Researcher: The target is an HTH crp-type domain-containing protein from Hyphomicrobiales.

Target sequence: MRNASDVIRTVSRHTLAYMLFSISEMFRNYEEFDPMDLLIVHAILNANVINVMNDPALDEKFSSIHTVEPDAIKQGVSRAALSRFLSLPLETVRRRVAGLKRRKILAETKAGLIVTEQNAFRFGNNHELQKTNMLLLTKLLRDLKRAGISGPDDLSAAKFAVAAKEAK

Starting minibinder: SAVERAVEFARKEIKGVDSKVAKSLFVTIELLASEPNLDEYDIALIKHLLRKLMKKYFGLSKEETEKRLS

Folding the sequences together gives this model.
Amino acid sequence: MRNASDVIRTVSRHTLAYMLFSISEMFRNYEEFDPMDLLIVHAILNANVINVMNDPALDEKFSSIHTVEPDAIKQGVSRAALSRFLSLPLETVRRRVAGLKRRKILAETKAGLIVTEQNAFRFGNNHELQKTNMLLLTKLLRDLKRAGISGPDDLSAAKFAVAAKEAK
Amino acid sequence: SAVERAVEFARKEIKGVDSKVAKSLFVTIELLASEPNLDEYDIALIKHLLRKLMKKYFGLSKEETEKRLS
Repeated sequence: MRNASDVIRTVSRHTLAYMLFSISEMFRNYEEFDPMDLLIVHAILNANVINVMNDPALDEKFSSIHTVEPDAIKQGVSRAALSRFLSLPLETVRRRVAGLKRRKILAETKAGLIVTEQNAFRFGNNHELQKTNMLLLTKLLRDLKRAGISGPDDLSAAKFAVAAKEAK
Repeated sequence: SAVERAVEFARKEIKGVDSKVAKSLFVTIELLASEPNLDEYDIALIKHLLRKLMKKYFGLSKEETEKRLS
């Protein structure tokens, strides 16, 4: 009989593998980009769509592989916010952003930086990465199910079992 | 199995490919294929990556690629 401490470590290994396989595929897909530039671009993408993620109507409207968020609805993000979020020196962010703007990947709005919709096929709606990520996520969910984790309640049970093992 | 044969073919072919990206992709394929008890979803993932490797980096046609995966 396995205890919850064994399940917790198993969960950690599967989530780590998912993260690393996903990141490795991103690097392979964008071999022409420096990894730090990719990190900055994807942090801006995430910031740009926070309002979409938080609004069910917008999320529904832009949920499919066939739809792209227009620039007008994107939340801009500042260089300072990126520096804090990524733990990168502000001057590093400024230099990298300047290069990405020259490459026409980023644009500046009054509210801050956006990744433009003309780049959607490469960033934000890159179909090859999305397909690979769906397959990797499926593997993660199935691996967790084999370990007895079918949903968040099973993670709570794992937390209880860890506490019980420590008390022995 | 079809996946085992395809991975062995890729292992031989990758030695003649001068691409860091292709070699990185093959490492991922090997790791995934080495797991025990692969189910149909595992196989779908591995085949998806093998298709990318074979078509983009080995230069195989779509038909040749599917023959290697069958």

Modeller: Every structure and effect described here is computed rather than measured.

Researcher: Should I worry about binding with phenylalanine in place of the binder's Leu49 and arginine in place of Lys52?

Modeller: No, predicted binding improves, and both mutations carry forward. Phe49 rests against target Thr132, which leucine only grazes. Arg52 keeps lysine's salt bridge to target Glu25 and adds one to Glu128, despite the target's positive Arg28 nearby. Its broad charged tip probably suits that acidic pair, though either mutation could supply the gain.

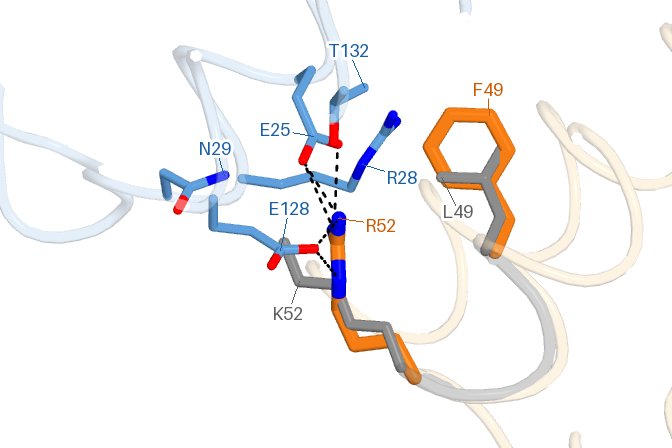
Arginine in place of Lys52 and phenylalanine in place of Leu49 (old side chains gray, new orange), with target Glu25, Glu128 and Thr132 (blue). Only one of the repeated predictions is pictured each time, with dashes for its possible hydrogen bonds; the text counts only contacts that most of the models share.

Researcher: Is the target held more firmly with phenylalanine in place of Leu25 and aspartate in place of Tyr41?

Modeller: No, less firmly, by prediction. Leu25 lies against target Arg28, and Tyr41 against target Thr138 and Arg142. The mutant cannot be placed reliably, so its contacts are unknown.

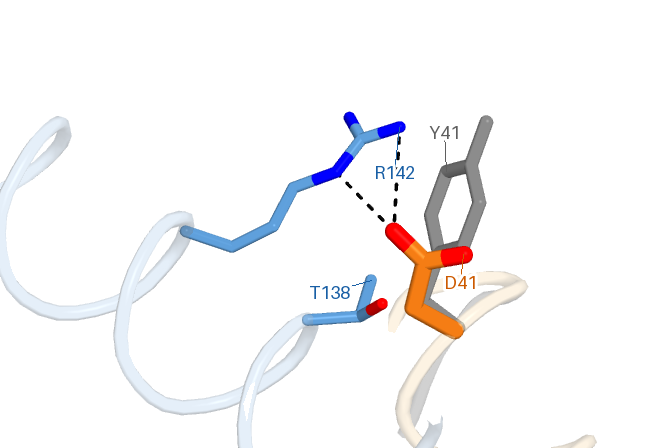
Aspartate in place of Tyr41, with target Thr138 and Arg142.

Researcher: Classify this mutant: alanine in place of Val21, serine in place of Thr28 and valine in place of Leu32.

Modeller: Affinity-enhancing, as modelled, so all three stay. Ala21 still touches target Arg28 and Glu31. Ser28 keeps the hydrogen bond to target Arg28 and gains contact with Phe21, while binder Val32 loses target Lys139. Smaller side chains may let the helix settle closer, since the backbone of binder Ser24 now bonds to target Arg28.

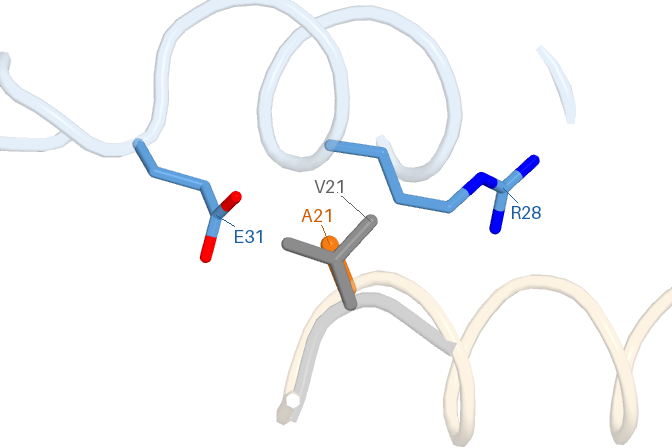
Alanine in place of Val21, with target Arg28 and Glu31.

Researcher: What is the expected effect of leucine in place of Ala21, valine in place of Leu45 and alanine in place of Arg52?

Modeller: Binding is expected to diminish greatly. No dependable arrangement emerges, but alanine cannot make Arg52's salt bridges, and valine may fall short of target Leu136, which Leu45 reaches.

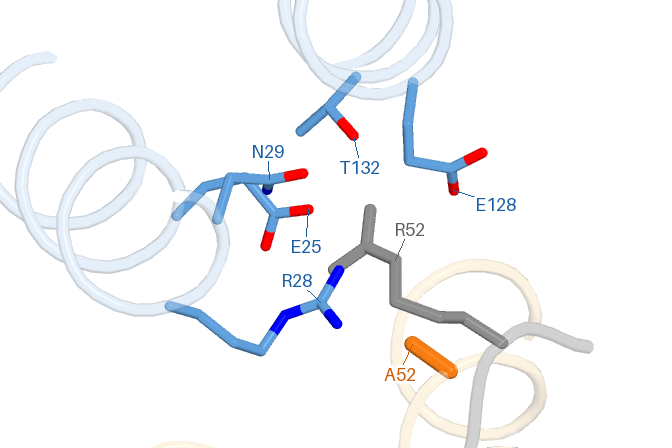
Alanine in place of Arg52, with target Glu25, Glu128 and Thr132.

Researcher: Is the binder weaker with glutamine in place of its Ser24 and tryptophan in place of Tyr41?

Modeller: Yes, it is predicted to be far weaker. Binder Ser24 hydrogen-bonds to target Arg28, and Tyr41 leans on target Thr138 and Arg142. Larger replacements might crowd either spot, but the mutant's placement is uncertain.

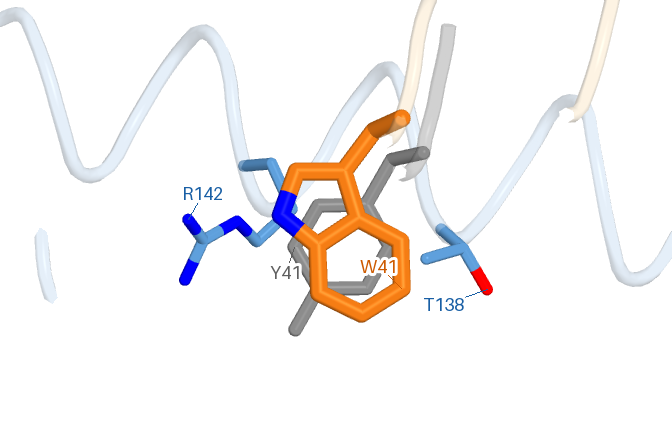
Tryptophan in place of Tyr41, with target Thr138 and Arg142.

Researcher: Is there cause for concern with methionine in place of Ala21, arginine in place of Ser28 and glutamate in place of Asp42?

Modeller: Yes, predicted binding worsens sharply, with no trustworthy complex. Ala21 and Ser28 both meet target Arg28, which might repel an incoming arginine. Glutamate's extra length could also disturb Asp42's salt bridges to target Lys139 and Arg142.

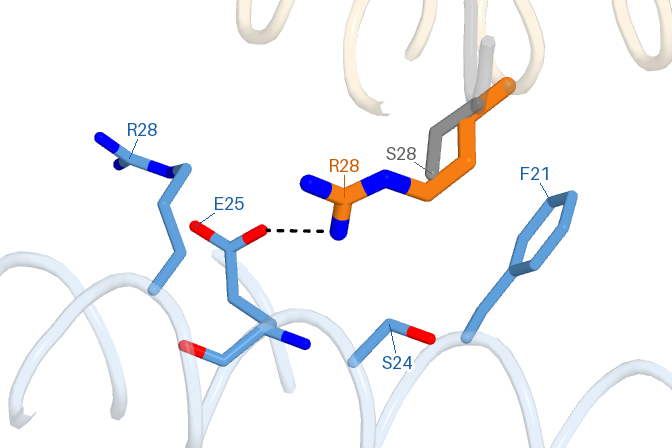
Arginine in place of binder Ser28, with target Phe21 and Arg28.

Researcher: Does the grip tighten with alanine in place of Leu31, serine in place of Asp42 and proline in place of Arg52?

Modeller: No, the modelled grip is much looser, and the geometry unresolved. Leu31's contact with target Phe21 is at risk, neither serine nor proline can form the old salt bridges, and proline may distort the binder's third helix.

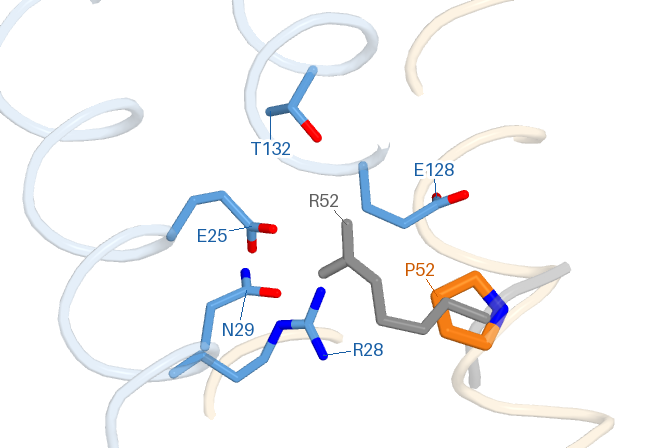
Proline in place of Arg52, with target Glu25 and Glu128.

Researcher: How would you classify leucine in place of Val32, glutamine in place of Arg52 and glutamate in place of Lys62?

Modeller: Affinity-reducing, in the prediction. Leu32 adds contact with target Lys139, and binder position 62 has no stable partner either way. Gln52 offers target Glu25 and Glu128 hydrogen bonds instead of salt bridges, so the lost charge is a plausible cause.

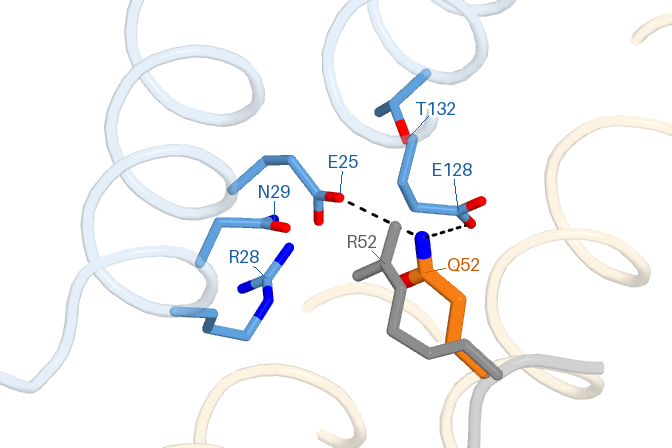
Glutamine in place of Arg52, with target Glu25 and Glu128.

Researcher: What should I expect from glutamine in place of Ser28 and histidine in place of Tyr41?

Modeller: A large drop in predicted binding. Both keep their partners, and Gln28 adds a hydrogen bond to target Ser24. The cost may lie elsewhere: binder Ser24 loses its backbone bond to target Arg28, and binder Asp42 its bridge to target Arg142.

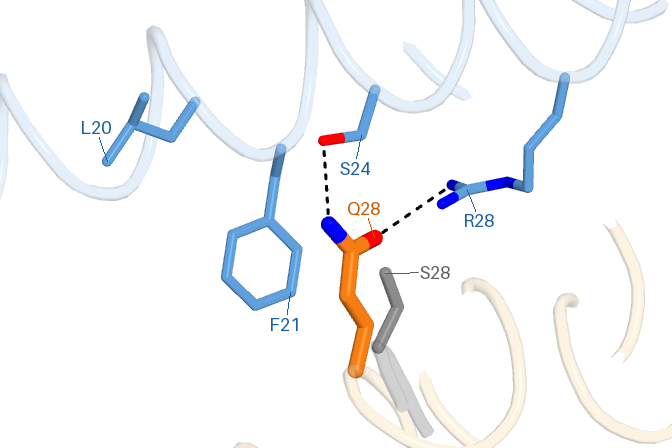
Glutamine in place of Ser28, with target Phe21, Ser24 and Arg28.

Researcher: Do isoleucine in place of Leu25 and asparagine in place of Ser28 make a weaker binder?

Modeller: Yes, weaker as computed. Both retain their contacts, but binder Ala21 leaves target Glu31, and binder Ser24 loses its backbone bond. The new shapes may shift the second helix.

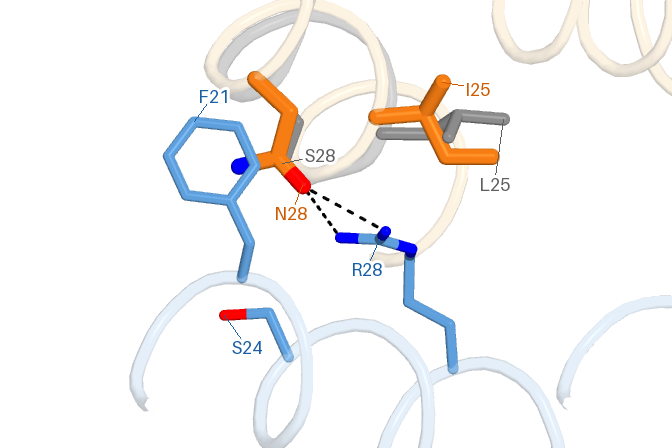
Asparagine in place of Ser28 and isoleucine in place of Leu25, with target Phe21 and Arg28.

Researcher: Need I worry about arginine in place of Ala21 and isoleucine in place of Phe49?

Modeller: Yes, binding is predicted to worsen greatly. Without a reliable structure, I can only infer that arginine is repelled by target Arg28, alanine's neighbour, or that isoleucine misses the ring's contact with target Thr132.

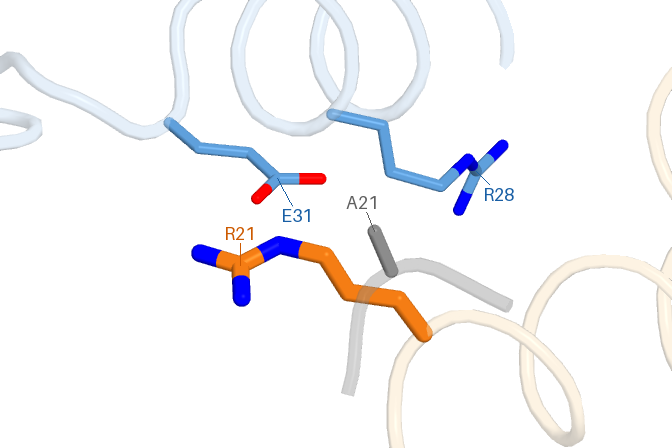
Arginine in place of Ala21, with target Arg28 and Glu31.

Researcher: Is binding firmer with isoleucine in place of Asp42 and aspartate in place of Phe49?

Modeller: No, far less firm in the model. Ile42 touches target Lys139 and Arg142 but cannot pair with their charges as aspartate does. Asp49 gives up the contact with target Thr132, and binder Arg52 loses its hydrogen bond there.

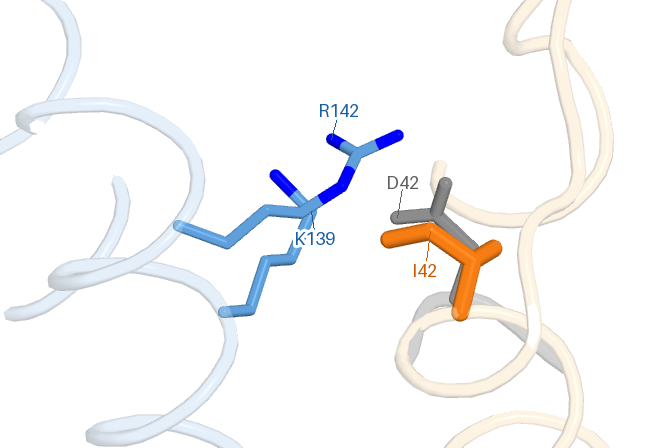
Isoleucine in place of Asp42, with target Lys139 and Arg142.

Researcher: Classify glutamine in place of both Ser28 and Arg52, with histidine in place of Tyr41.

Modeller: Strongly affinity-reducing, by prediction. Gln28 and His41 add hydrogen bonds to target Ser24 and Arg142, respectively. These apparently cannot offset losing Arg52's salt bridges, along with binder Ser24's backbone bond and packing against target Arg28.

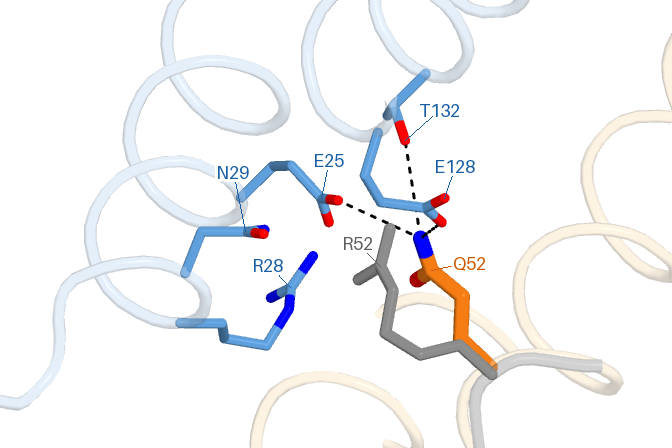
Glutamine in place of Arg52, with target Glu25, Glu128 and Thr132.

Researcher: What is expected from leucine in place of Val32, histidine in place of Tyr41 and lysine in place of Ala44?

Modeller: They are expected to enhance binding, making this the best design so far. His41 keeps tyrosine's contacts and also nestles against target Leu135 and Lys139, hydrogen-bonding to their backbone. Leu32 reaches target Lys139, and Lys44 lies along target Leu135, which alanine only brushes. Leu32 and His41 also appear in losing mutants, so the combination, or Lys44, may be what matters.

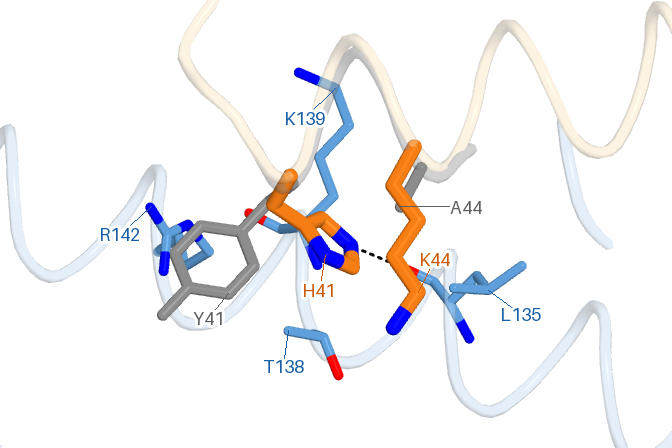
Histidine in place of Tyr41 and lysine in place of Ala44, with target Leu135, Thr138, Lys139 and Arg142.

Researcher: Does binding weaken with serine in place of Leu32, asparagine in place of Glu40 and leucine in place of Phe49?

Modeller: Yes, predicted binding is much weaker. Ser32 loses target Lys139 and hardly reaches Phe21, while Leu49 only skims target Thr132. That lost packing probably matters more than losing Glu40's glancing contact with target Arg142.

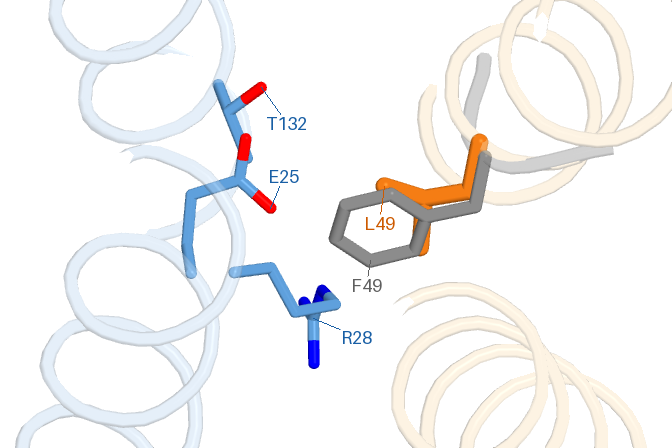
Leucine in place of Phe49, with target Glu25 and Thr132.

Researcher: Should glutamate in place of Ala21, leucine in place of His41 and phenylalanine in place of His48 concern me?

Modeller: Yes, computed binding falls steeply. Glu21 puts a negative charge beside target Glu31. Leu41 and Phe48 still touch the target but lack the histidines' hydrogen bonds to its backbone and Thr132. Any of these could contribute.

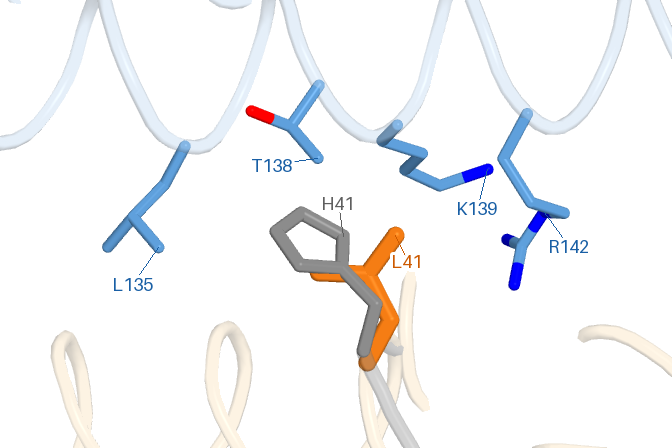
Leucine in place of His41, with target Leu135, Lys139 and Arg142.

Researcher: Is the target bound more tightly with aspartate in place of Leu45 and histidine in place of Phe49?

Modeller: No, much less tightly, as predicted, with no credible docking. Leu45 covers target Leu135, Leu136 and Lys139, a largely greasy patch where burying a charge is probably costly. Phe49's fit against target Thr132 may suffer too.

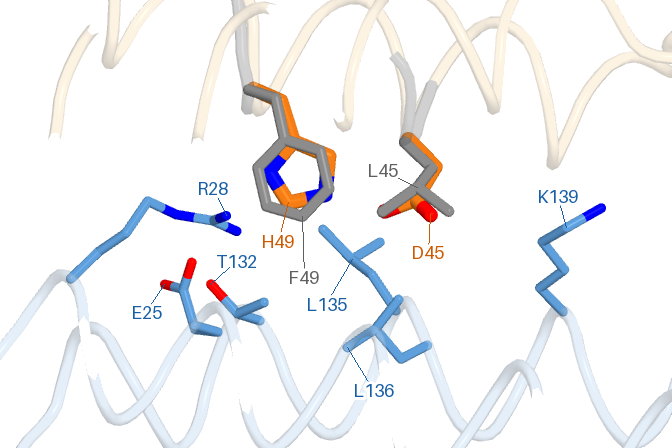
Aspartate in place of Leu45 and histidine in place of Phe49, overlaid on the earlier design's pose, with target Thr132, Leu135 and Leu136.

Researcher: Which class fits threonine in place of both Ala21 and His48, with aspartate in place of His41?

Modeller: Strongly affinity-reducing, as modelled. Thr21 gains a hydrogen bond to target Glu31, and Asp41 a salt bridge to target Arg142. Those gains seem outweighed: both histidines' hydrogen bonds and much of their packing vanish, as does binder Asp42's bridge to target Lys139.

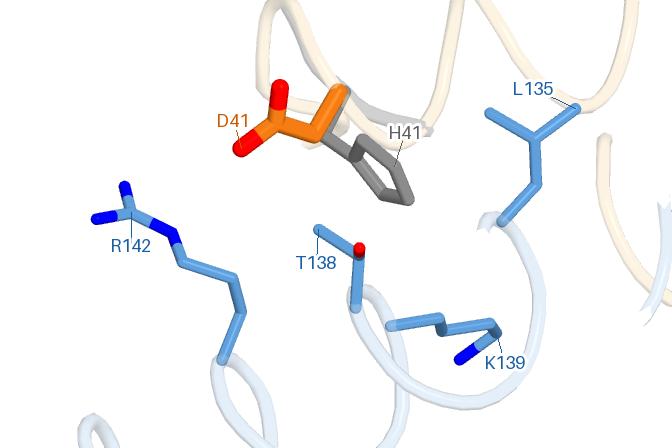
Aspartate in place of His41, with target Thr138 and Arg142.

Researcher: Which design is best overall?

Modeller: The one carrying Ala21, Ser28, His41, Lys44, Phe49 and Arg52, with Leu32 restored. It is predicted to bind far better than the start, with a confidently modelled interface.

Its sequence: SAVERAVEFARKEIKGVDSKAAKSLFVSIELLASEPNLDEHDIKLIKHFLRRLMKKYFGLSKEETEKRLS

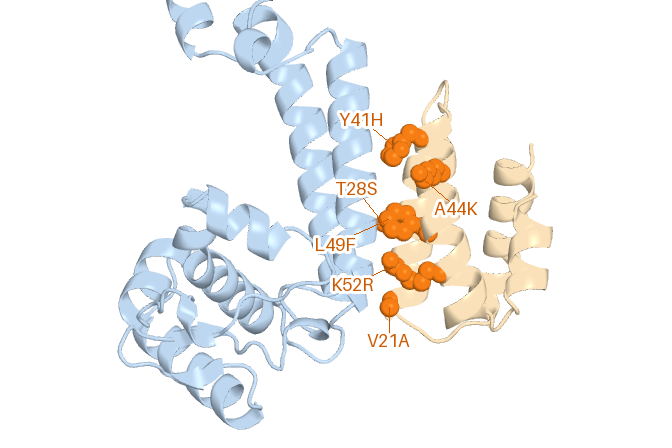
The whole final complex, target pale blue and binder pale orange, with side chains that differ from the start as orange spheres.

Researcher: What does this target want from a binder?

Modeller: Mutations come in groups here, so individual preferences are inferences. On the binder's second helix, the predictions favor small residues at 21, 24 and 28 around target Arg28, with the serines supplying hydrogen bonds and binder Leu25 alongside. Leucines at 31 and 32 cover target Phe21.

They also favor complementary charges: binder Glu35, Asp39 and Asp42 facing the target's Lys139, Arg142 and Arg146 cluster, and binder Arg52 bridging target Glu25 and Glu128. Between those sites, binder His41 and His48 combine packing with hydrogen bonds, Lys44 and Leu45 meet target Leu135, and Phe49 reaches target Thr132.

The predictions argue against bulk or charge at binder positions 21 and 28, aspartate at 41, 45 or 49, and removing the charge at 42 or 52.